# Side-chain replacements in a minibinder against a DUF493 domain-containing protein

The target is a DUF493 domain-containing protein from Campylobacterales.

Target sequence: MLLDANSSEKPKIEYPCEWGYKIIGTDKLKLEAVIFEVMGSRDYKQKGGNKSSKGKFHSLSTACQVESQEDRDALFKAFQEHEDVKMVI

Starting binder sequence: NNYPSGLSEAEREEYIDDLILILVEVAEDVEALKSKAVQRSLFDFLRYMAHMIGANMVESIIIEFLENSKKPKQKEAFRIILSVIKKVMQ

Folding the sequences together gives this model.
């Protein structure tokens, strides 16, 4: 019942579009390097870098134009595969 | 579940504090949490935290967030997060 209601109202995503990711890990400089590596030659935005100076985890947000769902999912997987990334949202 | 014997009390508290901050950020986007890929990433993260501070501690923190949430979207987000930690604990 709940799944059916949620499924029947999925929005259609028109490509190309801007898509964002949030990556979480324990080393901010390594997370910045991951974004640089994964994004490659893409134009991208990077936001965040806020950290509690006493926290063990850092959260960075990045966004870029994605050309398709396959492109979007490939970026997610690329972030997730890095050992310095503990979680991708 | 017991947390690893190598953590000092101070280190454990740091992981708890960081978990609390991360859960707030994760709960901001309930629509992202509905994604299987995001739930898998969350599963791996919560499994890591359960190893570091104990699965019962992680679950208790999530339950406290759920019980204290006033907004419907926030409650829904923590229900999803709770379901993921329960899978970790199985």
């Amino acid at each position: 019942m709940l799944l059916d209601a949620n499924s029947s109202e999925k929005p259609k995503i028109e490509y190309p579009c801007e898509w964002g990711y949030k990556i979480i890990g324990t080393d901010k400089l390594k997370l910045e390097a991951v974004i640089f590596e994964v994004m490659g030659s893409r134009d991208y935005k990077q936001k965040g870098g806020n950290k509690s100076s006493k926290g063990k985890f850092h959260s960075l947000s990045t966004a870029c134009q994605v050309e398709s769902q396959e492109d979007r999912d490939a970026l997610f997987k690329a972030f997730q595969e890095h050992e310095d990334v503990k979680m991708v949202i | 579940n017991n947390y690893p014997s190598g953590l000092s009390e101070a280190e454990r508290e740091e992981y708890i504090d960081d978990l609390i901050l991360i859960l707030v950020e994760v709960a901001e986007d309930v629509e992202a949490l509905k994604s299987k890929a995001v739930q898998r990433s969350l599963f791996d993260f919560l499994r890591y935290m359960a190893h570091m501070i104990g699965a019962n501690m992680v679950e208790s923190i999530i339950i406290e967030f759920l019980e204290n949430s006033k907004k419907p979207k926030q409650k829904e987000a923590f229900r999803i997060i709770l379901s993921v930690i329960k899978k970790v604990m199985q």

All structures and binding effects described here come from computation, and none has been measured.

## Trial 1: E14->Q

Should I expect E14->Q in the binder to leave binding to the target intact, or change it?

Result: Change it, for the worse, according to the prediction. E14, on the binder's helix 1, lies against target K56 and forms a salt bridge with it. Glutamine is similar in size but uncharged, and it touches target G55 instead. Binder D18 also loses its packing with target K56, as does binder M49 with target F57. The missing charge pair is the likely cause, and the starting design is kept.

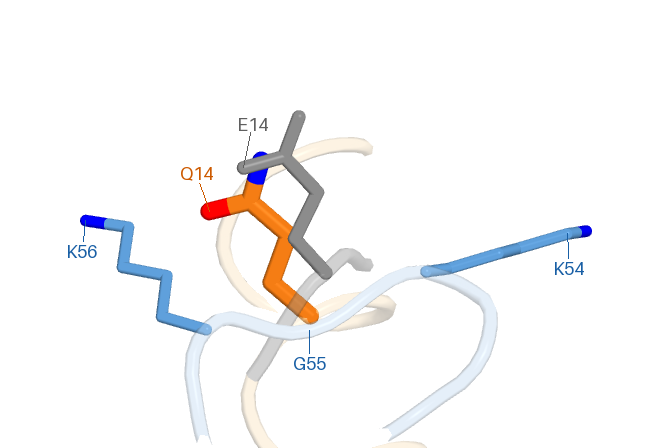
E14->Q with target K54, G55 and K56, showing the old side chain in gray, the new one in orange and the target's residues in blue. The close-ups each come from a single predicted structure, whose polar contacts are dashed; the discussion ignores those that don't recur across predictions.

## Trial 2: S41->R

Could S41->R cost the binder some of its grip on the target?

Result: No, the predicted grip stays about as before. S41, on helix 3, hydrogen-bonds to the backbone of target V88. The much longer arginine finds no lasting partner, and the binder sits differently on the target. That shift may offset the lost bond, but it brings no clear gain, so serine stays.

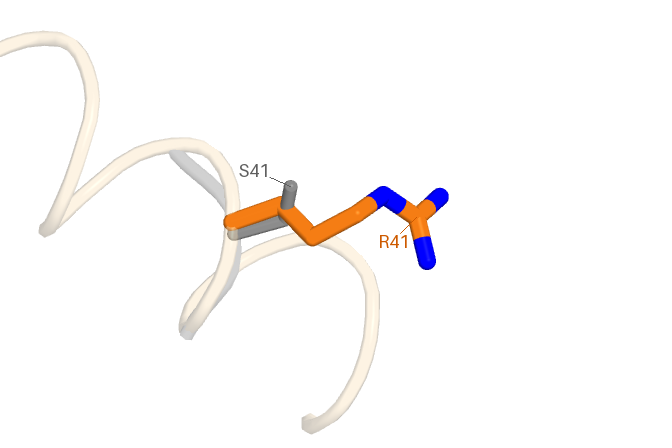
S41->R, with the old binder laid onto the new pose and no target residue close enough to draw.

## Trial 3: D18->Y

What is the verdict on D18->Y?

Result: Strongly detrimental to predicted binding. D18, on helix 1, nestles against the target loop at G55, K56 and F57 and hydrogen-bonds to the backbone of the latter two. With tyrosine, the binder cannot be placed reliably on the target. A short carboxylate is well suited to accepting bonds from backbone amides, and a bulky ring probably cannot fit the same spot. The replacement is dropped.

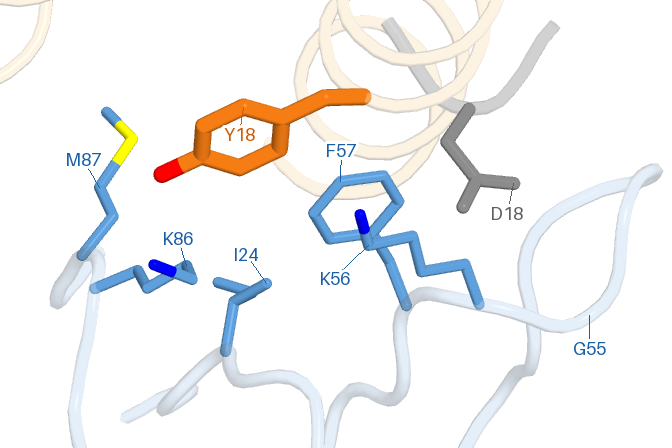
D18->Y among target residues including I24, G55, K56, F57 and M87.

## Trial 4: E25->H

Where does the E25->H variant land relative to the best design so far?

Result: Below it in predicted binding. E25, on helix 1, hydrogen-bonds to S59 on a target strand. The histidine variant's position on the target is uncertain, so its contacts cannot be read. Histidine is less flexible and usually neutral, and may be a poorer match for S59 and the nearby positive charge of target K22. Glutamate is retained.

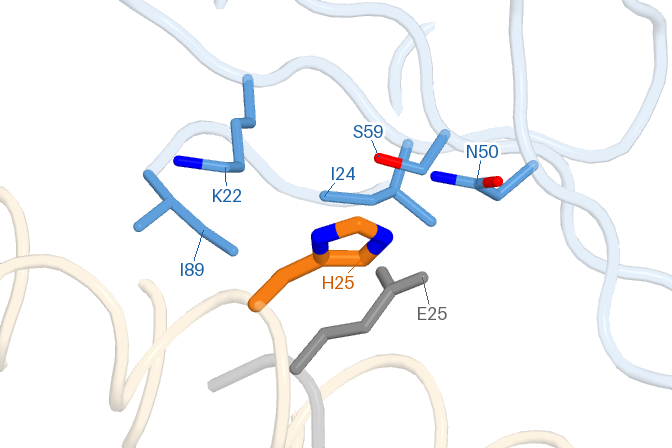
E25->H with target K22, I24, N50, S59 and I89.

## Trial 5: N56->D

Relative to the best design so far, would N56->D be expected to raise or lower binding to the target?

Result: Raise it, most likely, and by a lot. Binder position 56 is on helix 4, where neither asparagine nor aspartate keeps in contact with the target. Elsewhere, binder I22 gains packing with target M87, and binder E25 gains a backbone hydrogen bond with target K22. Binder V26 and M49 lose their packing with target M87 and F57, respectively.

Extra negative charge might suit this lysine-rich site or subtly adjust the binder's helices, but no direct contact explains so large a gain. N56->D is carried forward in the new best design so far.

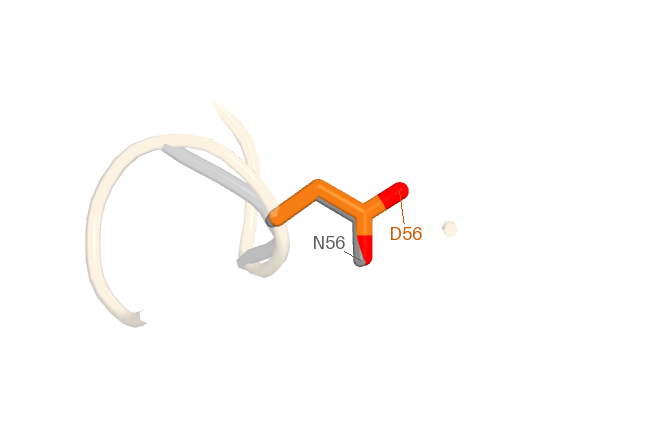
N56->D, with the old binder superimposed on the new pose and no target residue within drawing distance.

## Trial 6: D17->N

Should I expect D17->N to preserve binding, or alter it?

Result: Alter it, much for the worse, in the model. D17, on helix 1, hydrogen-bonds to target S53 and to the backbone of target K54, while resting against that lysine. Asparagine still touches K54 but makes neither bond. K54 also loses its salt bridge with binder E13 and its packing with binder E14. Since the shape hardly changes, the carboxylate itself seems to be what holds this stretch of helix to the loop. Aspartate stays.

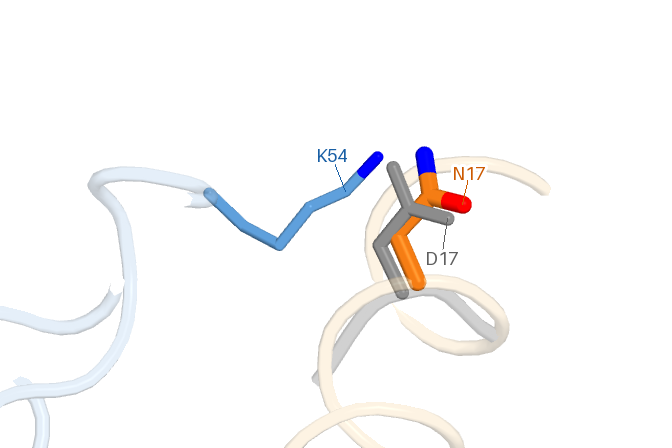
D17->N beside target K54, with the old binder laid onto the new pose.

## Trial 7: Y3->P

Could Y3->P weaken the binder's hold on the target?

Result: Yes, the modelled hold loosens. Position 3 lies in a binder loop, and neither residue there engages the target consistently. The one contact change, new packing between binder V26 and target M87, does not clearly explain the decline. Proline restricts the backbone and may disturb the lead-in to helix 1. It is not adopted.

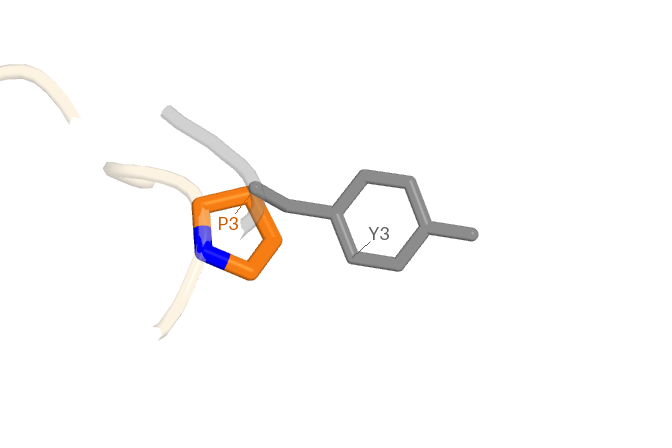
Y3->P, with no target residue near enough to show.

## Trial 8: E14->Q

What is the verdict on E14->Q now that the binder carries D56?

Result: Highly detrimental, as computed. In this design E14 rests against target K54. Glutamine keeps that contact and adds one with target G55, while binder V26 picks up target M87. The contacts alone do not account for the size of the loss. Glutamine fares worse in both backgrounds, which suggests that negative charge near the target's loop lysines matters even without a steady salt bridge. E14 remains.

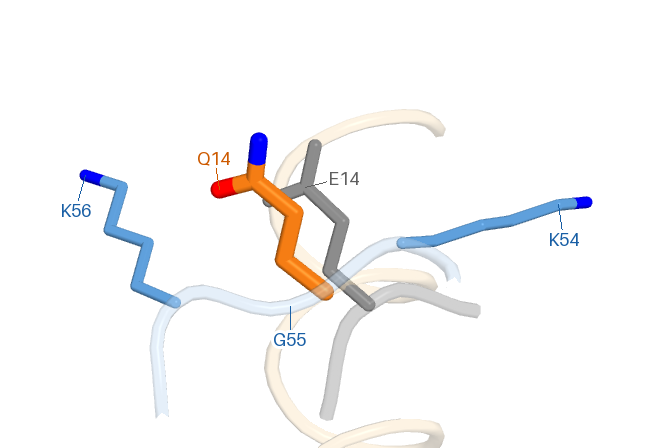
E14->Q alongside target K54, G55 and K56.

## Trial 9: V26->A

Where does V26->A place the binder relative to the best design so far?

Result: Above it in predicted binding. V26, on helix 1, sits against I89 on a target strand, whereas the smaller alanine only grazes it. One reading is that branched valine crowds this spot and alanine lets the helix settle more comfortably. Alanine also favors a helical backbone more than valine does. V26->A joins N56->D in the best design so far.

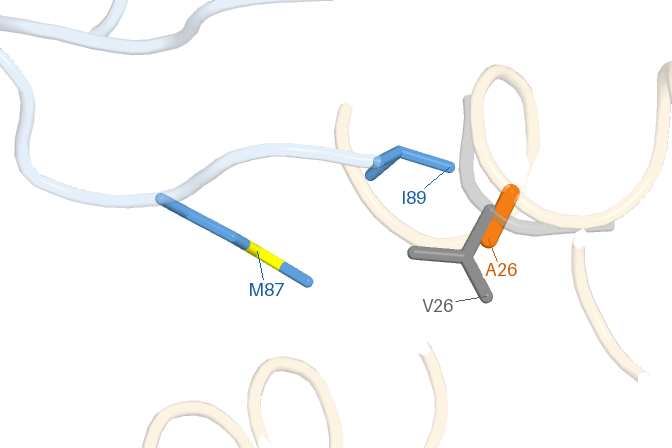
V26->A with target M87 and I89.

## Trial 10: V24->K

Would V24->K be expected to raise or lower binding, compared with the best design so far?

Result: Raise it, most likely. Position 24 is on helix 1, but neither valine nor lysine has a persistent partner on the target, so the contacts offer no explanation. Lysine is a better helix former and is more at home in water, which may help indirectly. V24->K is carried forward along with N56->D and V26->A.

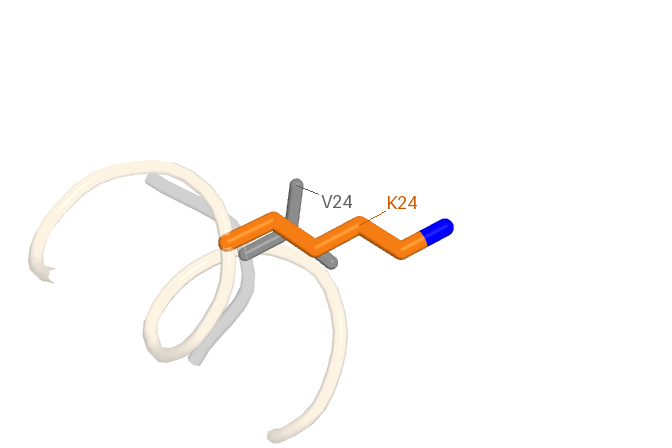
V24->K, with no target residue close enough to appear.

## Trial 11: M49->F

Is the M49->F variant affinity-enhancing, affinity-reducing, or neutral toward the target?

Result: Affinity-reducing, by prediction. M49, on helix 3, only brushes target F57, and phenylalanine does no more. Binder I22 trades target I24 for F57, binder E25 gains hydrogen bonds with target K22 and S59, and binder S41 loses its bond to the backbone of target V88. The rigid ring may nudge the helices into a less favorable fit. Methionine is kept.

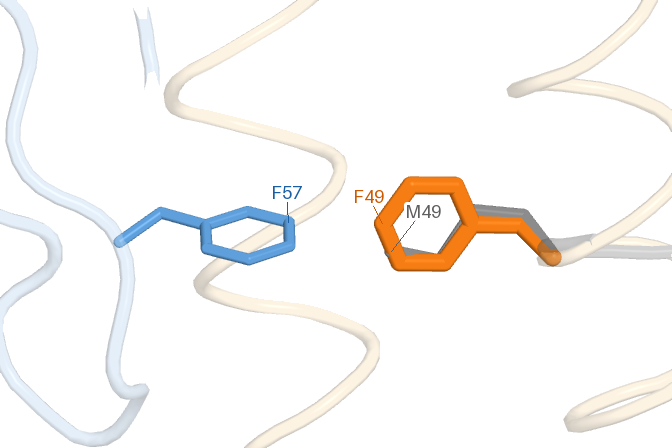
M49->F next to target F57.

## Trial 12: K71->S

Should I expect K71->S to leave binding intact, or change it?

Result: Leave it essentially intact, the prediction says. K71 is in a binder loop and has no regular contact with the target, nor does the serine that replaces it. Neither its length nor its positive charge seems important to the interface. With no clear advantage, serine is not taken up.

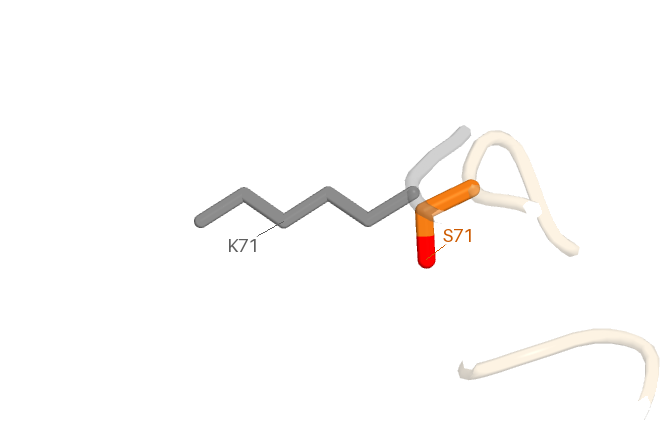
K71->S, with no target residue in drawing range.

## Trial 13: D18->T

Could D18->T cost the binder some of its grip?

Result: Yes, the predicted grip loosens sharply. In the best design so far, D18 hydrogen-bonds to target S52 and the backbone of K56 and F57, and fits snugly against G55 through F57. With threonine, no dependable bound arrangement emerges. A small polar residue thus fares badly, as bulky tyrosine does, suggesting that the loop needs aspartate's charge and bonding geometry and not merely something small. D18 stays.

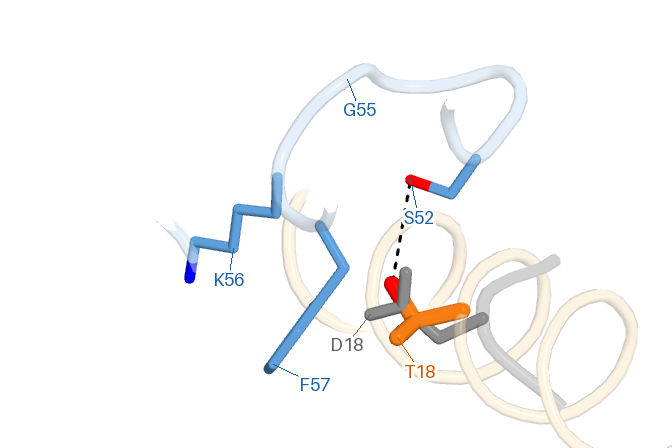
D18->T with target S52, G55, K56 and F57.

## Trial 14: R40->K

What is the verdict on R40->K?

Result: About neutral for computed binding. R40 is next to S41 on helix 3, but neither arginine nor lysine stays in touch with the target. The replacement preserves the positive charge and removes no interface contact, which probably explains the similar outcome. Arginine is left in place.

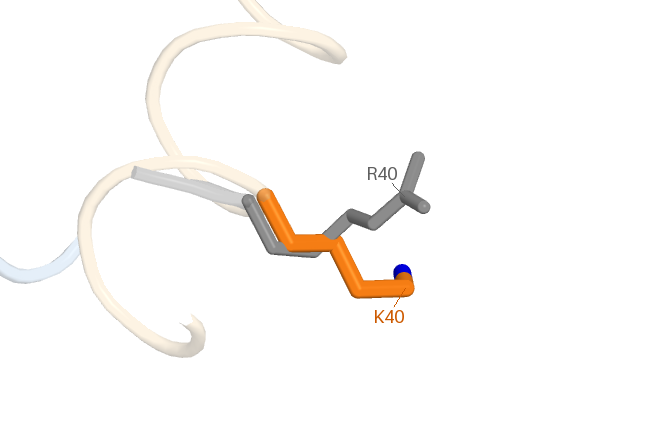
R40->K, with no target residue near enough to be drawn.

## Trial 15: I22->G

Where does the I22->G variant stand against the best design so far?

Result: Roughly on par in predicted binding. I22, on helix 1, makes hydrophobic contact with target I24 and M87, which glycine scarcely reaches. Binder E28 also loses its packing with target K22. In exchange, binder E14 meets target G55, binder L21 meets target H58, and binder E25 gains a backbone hydrogen bond with target K22. These adjustments may compensate for the missing side chain. Isoleucine is retained.

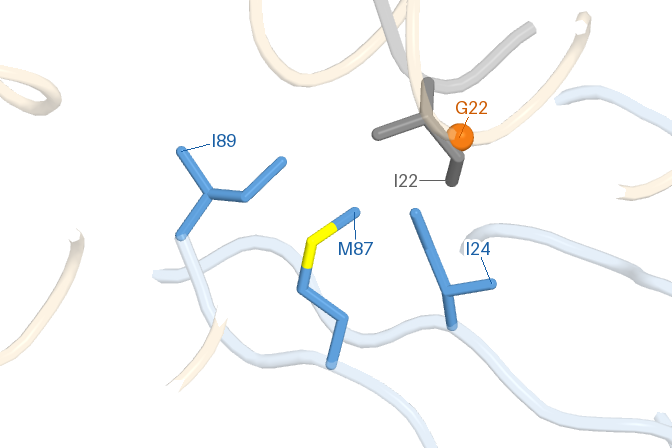
I22->G with target I24, M87 and I89.

## Trial 16: A26->V

Relative to the best design so far, would A26->V be expected to raise or lower binding?

Result: Lower it, most likely, and by a wide margin. Alanine just skims target I89, while the restored valine presses on both M87 and I89. Binder I22 gains contact with target F57 and binder E25 bonds to target S59, but binder E28 loses its packing with target K22. As in trial 9, the fuller contact goes with the poorer prediction, consistent with valine crowding the strand or straining helix 1. Alanine stays.

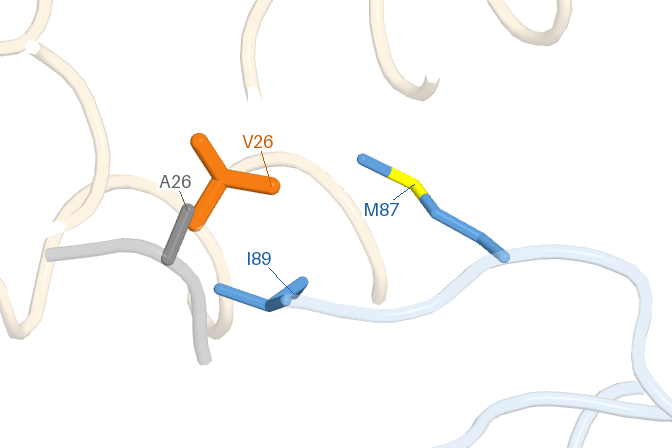
A26->V beside target M87 and I89.

## The final design: V24->K + V26->A + N56->D

The best design overall carries these three replacements and is predicted to bind far better than the starting design, with a confidently modelled interface.

Final binder sequence: NNYPSGLSEAEREEYIDDLILILKEAAEDVEALKSKAVQRSLFDFLRYMAHMIGADMVESIIIEFLENSKKPKQKEAFRIILSVIKKVMQ

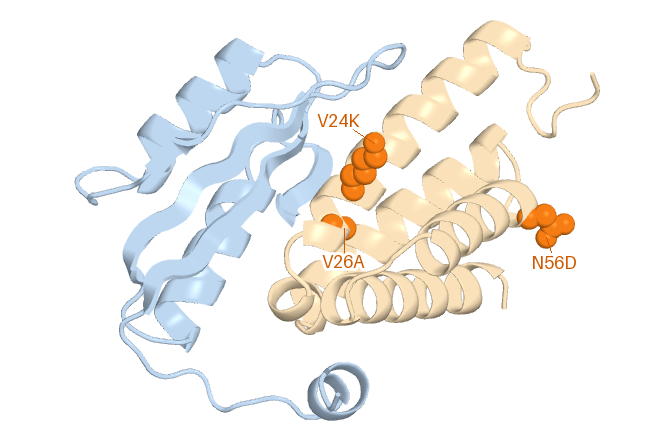
The whole final complex, with the target in pale blue, the binder in pale orange and the side chains that differ from the start as orange spheres.

## What does this target want from a binder?

The predictions favor an acidic helix 1 facing the target loop from S52 to F57. Binder D17 and D18 supply short carboxylates that hydrogen-bond to its serines and backbone, while E13 and E14 bring negative charge to target K54. Farther along, binder L21 lies against target N50 through S52 and F57, and binder E25 and E28 form salt bridges with target K22. Every replacement tried at binder positions 14, 17, 18 and 25 lowers predicted binding, even the look-alike amides at 14 and 17, so these acids are best preserved.

On helix 3, the modelled interface uses nonpolar A37, V38, L42 and F45 to cover target F76, I89, M87 and F57, although no trial varies them. Binder S41 adds a hydrogen bond and I22 adds hydrophobic packing, yet each tolerates the one replacement tried.

The predictions prefer alanine to valine at binder position 26 and methionine to phenylalanine at 49, so extra bulk there is best avoided, as is proline at 3. They also favor lysine at 24 and aspartate at 56, which appear to help without making steady contact with the target.